The target was a phasin family protein from Pseudorhodoplanes sp.

Target sequence: MSPNDSPPKWPLPSFNPTDFAMLGKENAEKLMDMQKELSKLVEQANTDWLARLEMERNLAAELGEKLSSAKTLPDAAKAYQEWMARRMEAMTKDSQKFLADSQKFVSSMTRFLSAGGRSPGT

Starting minibinder, 65 residues: SARQRAAAVRQLARALRRYKSRDPRRRERVVRFLERSAEGIERGEPGEPAFFRALEAVMYFLRNP

Modelled complex:
């Protein structure tokens, strides 16, 4: 199986309208909205995952080139350390938009949970 | 950041602990899963997989609370 034919890193959440039948109409609509937002986050994460795979492949190719031209063990070690540093930088270079969207979603979910524990509509 | 994601997961755990459930043991299992997920995120485990698993666990619980 090629990496490009792999299933998404995270399965897309599936929600059936009948799953909400016991919650009442208002809560069912809120959960459906939350499910749509979670699906958007997952789709973004899958898109970012594919971009990350391409970046990892490119960084590995650059490492391979530097190793093939390295004349000493210290030169090879330096190439490896630079490769690791660039991978760590990419990992810490989070999508700030994705983080903000994720926090917004968590806030919505928290409000739903808090209201559901106290609201008459549940 | 890892700290922000972990704090968000802990916030969900606190809210879920107060949510009415017909199966409090199932709710408790999800709460503990969220707390473990937050600890893993803070330790530097790959944060996005653990974060999404936590969010999906809450959504899955809410299908049949």
């Amino acid at each position: 199986m090629s990496p490009n034919d792999s299933p998404p890193k995270w399965p897309l959440p599936s929600f059936n309208p009948t799953d909400f039948a016991m919650l009442g109409k208002e809560n069912a609509e809120k959960l459906m909205d939350m499910q749509k937002e979670l699906s958007k986050l997952v789709e973004q994460a899958n898109t970012d995952w594919l971009a990350r795979l391409e970046m990892e492949r490119n960084l590995a190719a650059e490492l391979g080139e530097k190793l093939s031209s390295a004349k000493t063990l210290p030169d090879a070690a330096k190439a490896y350390q630079e490769w690791m540093a660039r991978r760590m930088e990419a990992m810490t270079k989070d999508s700030q938009k994705f983080l903000a969207d994720s926090q917004k979603f968590v806030s919505s979910m928290t409000r739903f949970l808090s209201a559901g524990g106290r609201s008459p509509g549940t | 950041s890892a700290r922000q994601r972990a704090a968000a997961v802990r916030q969900l755990a606190r809210a879920l602990r107060r949510y009415k459930s017909r199966d409090p043991r199932r709710r408790e299992r999800v709460v503990r899963f969220l707390e473990r997920s937050a600890e893993g995120i803070e330790r530097g485990e790959p944060g996005e997989p653990a974060f999404f698993r936590a969010l999906e666990a809450v959504m899955y619980f809410l299908r049949n609370p």

All the structures and binding effects described here were predicted by computation, and none was measured.

The first mutant, P49→T with N64→W, scored level with the starting design, which remained the reference. In the binder's helix 3, threonine kept the proline's contact with target W10 but lost K9. In the binder's tail, tryptophan rested against target M22, which asparagine had only grazed, yet the exchange brought no net benefit.

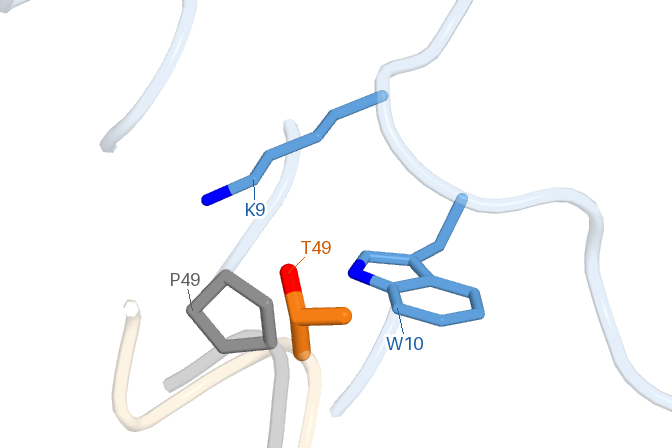
P49→T beside target K9 and W10, with the old side chain in gray, the new one in orange and target residues in blue. Dashes in these pictures mark polar contacts in a single prediction; the discussion ignores those that don't recur across predictions.

P49→M with E56→R was computed to be neutral and was set aside. Methionine lay against target P8 and W10 instead of K9 and W10. Further along helix 3, the glutamate had only brushed target P11, P13 and L38, whereas arginine reached W10. Rearranging contacts with this target loop seemed to count for little here.

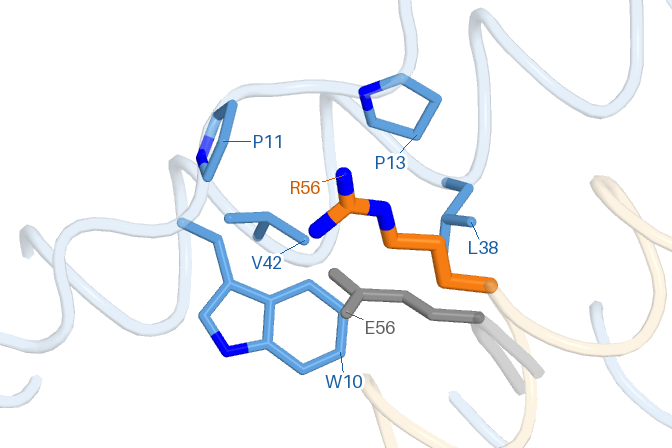
E56→R with target W10, P11, P13, L38 and V42.

R53→L with L62→Y, both in helix 3, was expected to reduce affinity sharply. Binder R53 had no stable partner on the target, but L62 had nestled among target L31, F112 and L113. The mutant could not be placed reliably. A larger, hydroxyl-bearing ring may have fitted that hydrophobic patch poorly, although the two mutations were not separated.

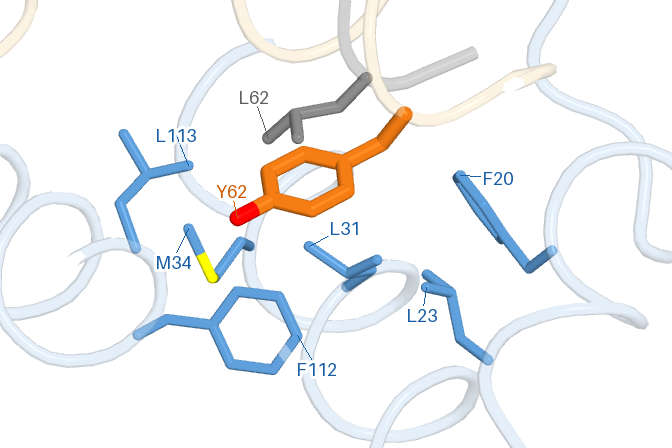
L62→Y among target F20, L23, L31, M34, F112 and L113.

V58→E with L62→Q scored far below the reference. These helix 3 positions had together covered target L31, M109, F112 and L113, and the mutant had no dependable binding geometry. Burying charged or polar groups means stripping away their water, a cost that this nonpolar surface probably could not repay.

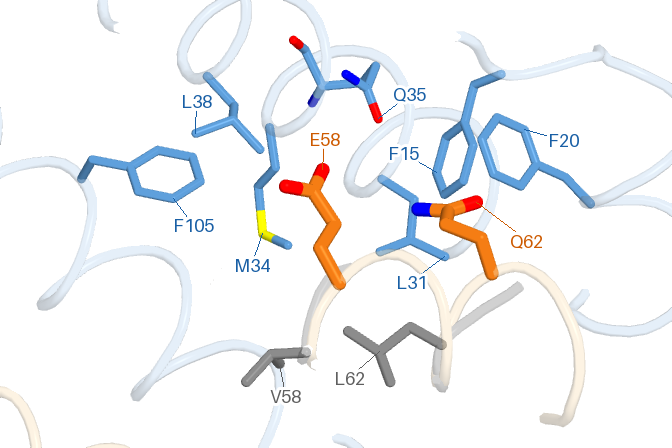
V58→E and L62→Q, laid onto the reference pose, near target F15, L31, M34, L38 and F105.

R63→F with N64→F left predicted affinity about the same, and the reference stood. At the end of helix 3, binder position 63 moved from target F15 to L31 and Q35, while its neighbor F64 took up F15. Elsewhere, target W10 exchanged binder P49 and F52 for A57 and Y60. The added rings apparently redistributed the packing without improving it.

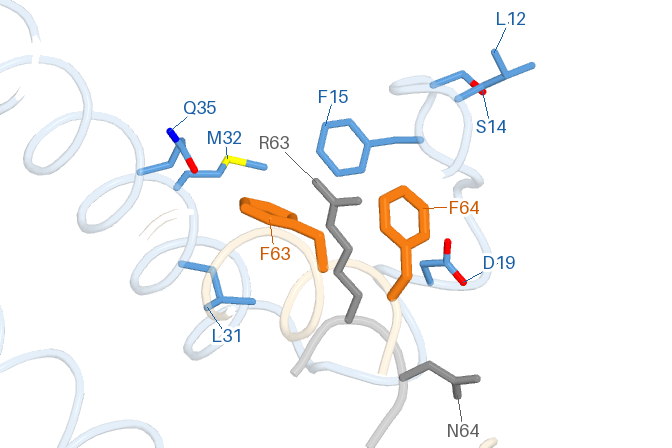
R63→F and N64→F with target F15, D19, L31 and Q35.

Q11→I with F52→G was computed to be strongly unfavorable. In helix 1, the glutamine had hydrogen-bonded to target T110. In helix 3, the phenylalanine had sat among target W10, L38, L41, V42, A45 and F98. No trustworthy complex emerged for the mutant. Removing the ring and putting flexible glycine into a helix was a plausible cause, but losing the hydrogen bond may also have mattered.

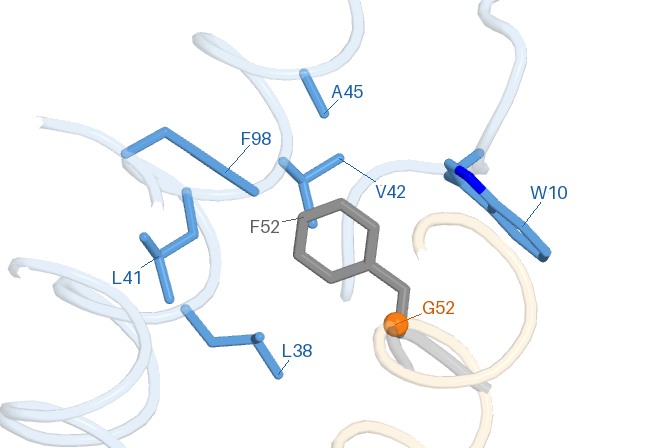
F52→G, laid onto the reference pose, with target W10, L38, L41, V42, A45 and F98.

L12→Q with L16→F, both in helix 1, scored far below the reference. Binder L12 had leaned on target V106, M109 and T110, and binder L16 on target L113. The mutant's position on the target was uncertain. A polar amide in a hydrophobic contact, a ring too bulky for its space, or both could have been responsible.

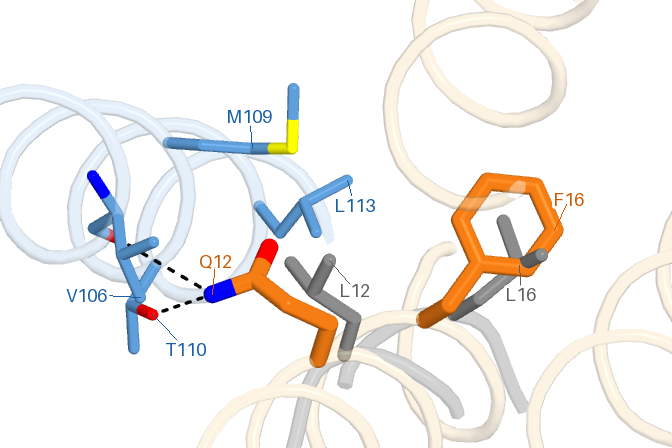
L12→Q and L16→F opposite target V106, M109, T110 and L113.

A8→L with Y19→F was expected to enhance affinity, and this mutant became the reference. In helix 1, alanine had reached only target V106, whereas leucine also spanned S102 and Q103. In the following binder loop, phenylalanine retained target L113 and G116 but not F112. Fuller coverage of the target helix may have helped, as may shedding a hydroxyl near nonpolar residues, but neither mutation was tested alone.

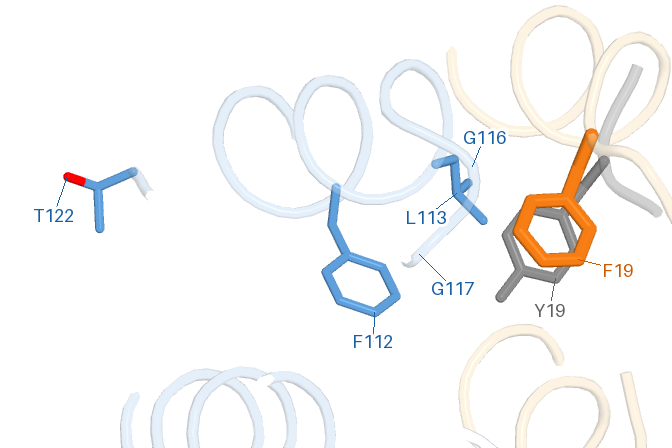
Y19→F beside target F112, L113, G116 and G117.

R5→L, in helix 1, was computed to be favorable and was carried forward into the reference. Both side chains touched target F98, so the likely advantage was chemical, with a compact hydrocarbon replacing a flexible, charged chain beside the ring. Other contacts also adjusted: binder F19 gained target G117 and binder F51 regained target V106, while binder V58 and M59 lost target L113 and L31, respectively.

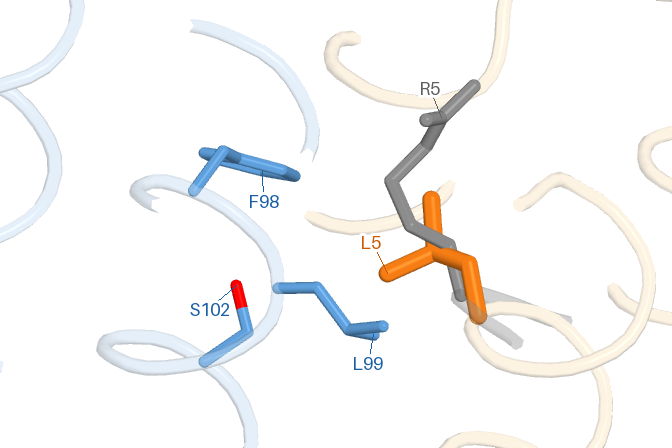
R5→L next to target F98, L99 and S102.

R63→Y scored on a par with the reference and was not kept. By now, binder R63 lay against target D19 and F20 and formed a salt bridge with D19. Tyrosine gave up the charge pair, kept both neighbors and added target F15 and L31, so broader packing may have offset the loss.

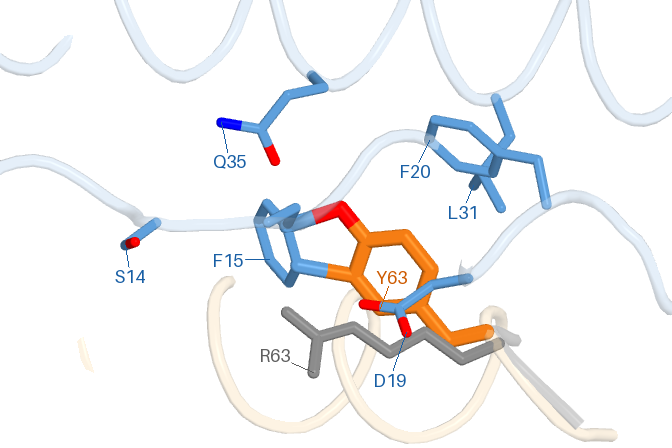
R63→Y with target F15, D19, F20 and L31.

R63→E was expected to leave affinity essentially unchanged, so arginine stayed. Glutamate lost the salt bridge to target D19 and merely skimmed L31. Since even charge reversal without replacement packing was tolerated, that bridge probably contributed little.

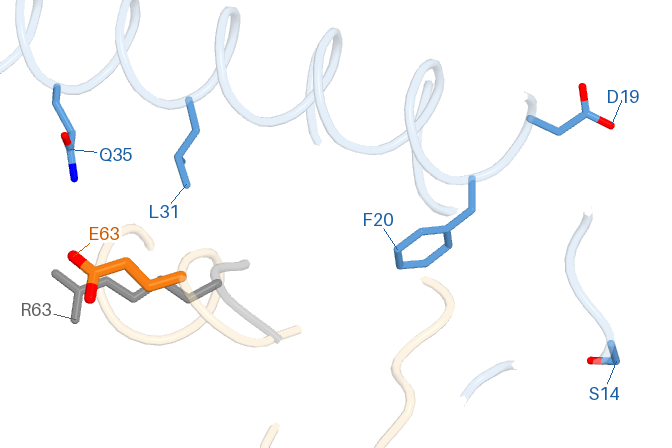
R63→E with target D19, F20, L31 and Q35.

E56→R with Y60→R, both in helix 3, scored above the reference and replaced it. Binder R56 settled against target P11, where glutamate had made only glancing contact with P13 and L38. Position 60 had no persistent target contact before or after. Elsewhere, binder F19, R22 and F51 gained target F112, L23 and W10, respectively, while other contacts were lost. These changes did not clearly explain the gain, and E56→R had earlier been part of a neutral pair.

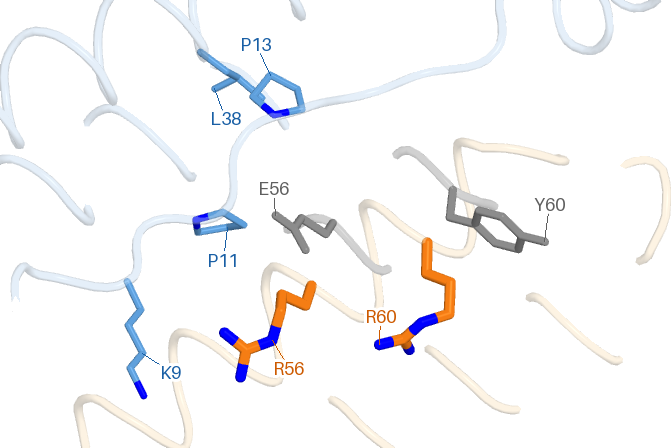
E56→R and Y60→R with target K9, P11, P13 and L38.

L62→P with P65→A was computed to be highly unfavorable. Binder L62 had been touching target F15, F112 and L113, while proline reached L31 and F112. At the binder's tip, alanine lost the contacts with target F20 and L23. Proline lacks a backbone hydrogen-bond donor and may have distorted the end of helix 3, compounding the lost packing.

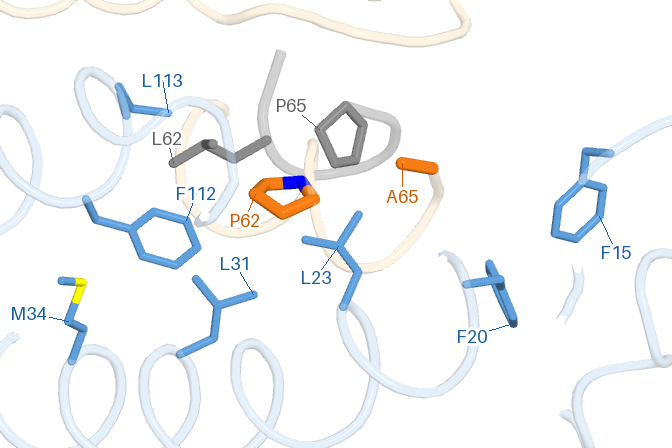
L62→P and P65→A near target F15, F20, L23, L31, F112 and L113.

F19→S with F52→W scored below the reference. The binder's loop phenylalanine had spread across target F20, F112, L113, G116 and G117, of which serine retained only L113. In helix 3, tryptophan kept target W10 and F98, lost K9 and added L38 and V42, and the binder shifted on the target. The missing loop ring was a likely cause, though the larger ring at 52 could have shared the blame.

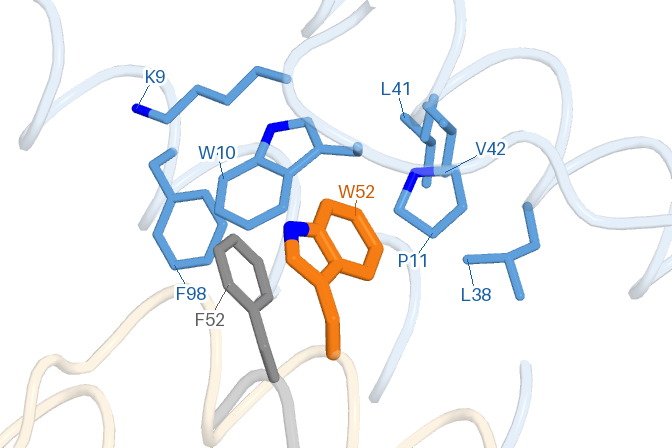
F52→W among target K9, W10, L38, V42 and F98.

L62→A was expected to reduce affinity and was discarded. Leucine had fitted against target F15, F112 and L113, but alanine scarcely reached L31 and F112. Because alanine suits a helix well, this single mutation suggested that leucine's hydrophobic bulk itself mattered, consistent with the earlier mutants at this position.

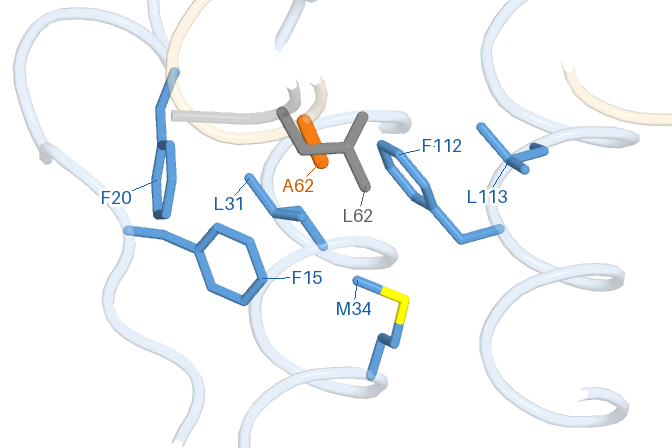
L62→A with target F15, L31, F112 and L113.

A15→R with F51→K scored far below the reference. In helix 1, arginine kept target T110 and L113 and added a hydrogen bond to S114. In helix 3, lysine traded the phenylalanine's contacts with target W10, S102 and V106 for F98, and the binder moved. The new hydrogen bond apparently could not compensate for putting long, charged side chains into a largely nonpolar interface.

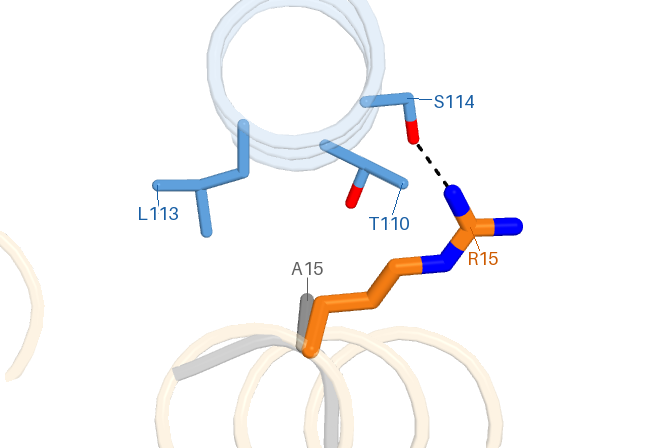
A15→R beside target T110, L113 and S114, with the reference binder laid onto the mutant's pose.

The best design overall therefore carried R5→L, A8→L, Y19→F, E56→R and Y60→R. It scored far above the starting design, and its interface was predicted with confidence.

Final sequence: SARQLAALVRQLARALRRFKSRDPRRRERVVRFLERSAEGIERGEPGEPAFFRALRAVMRFLRNP

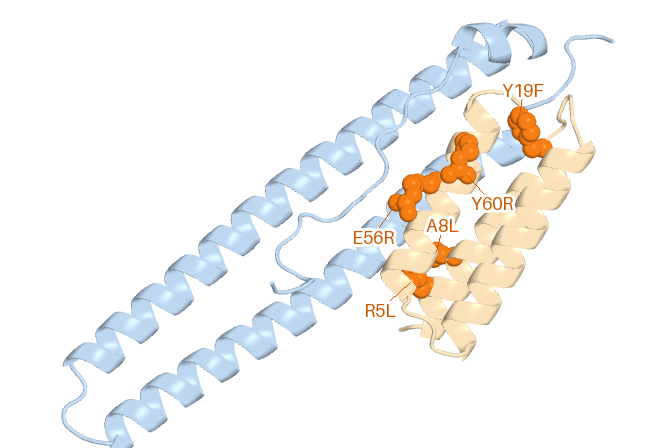
The final complex, with the target in pale blue, the binder in pale orange and the side chains changed from the start as orange spheres.

Taken together, the predictions favored a largely hydrophobic face built from the binder's helices 1 and 3. On helix 1, they favored leucine at 5 against target F98, the one improvement shown in isolation. The best design also had leucines at 8, 12 and 16 and a small alanine at 15 along the target helix from S102 to L113, followed by phenylalanine at 19 over target F112 and L113. On helix 3, the clearest preference was for leucine at 62 against target F15, F112 and L113. Paired mutations also supported keeping phenylalanines at 51 and 52 near target W10, valine at 58 against target M109, and proline at the tip.

Arginines at binder 56 and 60 were favored as a pair, while positions 49, 63 and 64 tolerated varied side chains without benefit. The predictions argued against putting charged or polar residues into the hydrophobic face, shrinking its large side chains, or introducing glycine or proline at its helical contacts. An extra hydrogen bond or salt bridge was no guarantee of higher predicted affinity.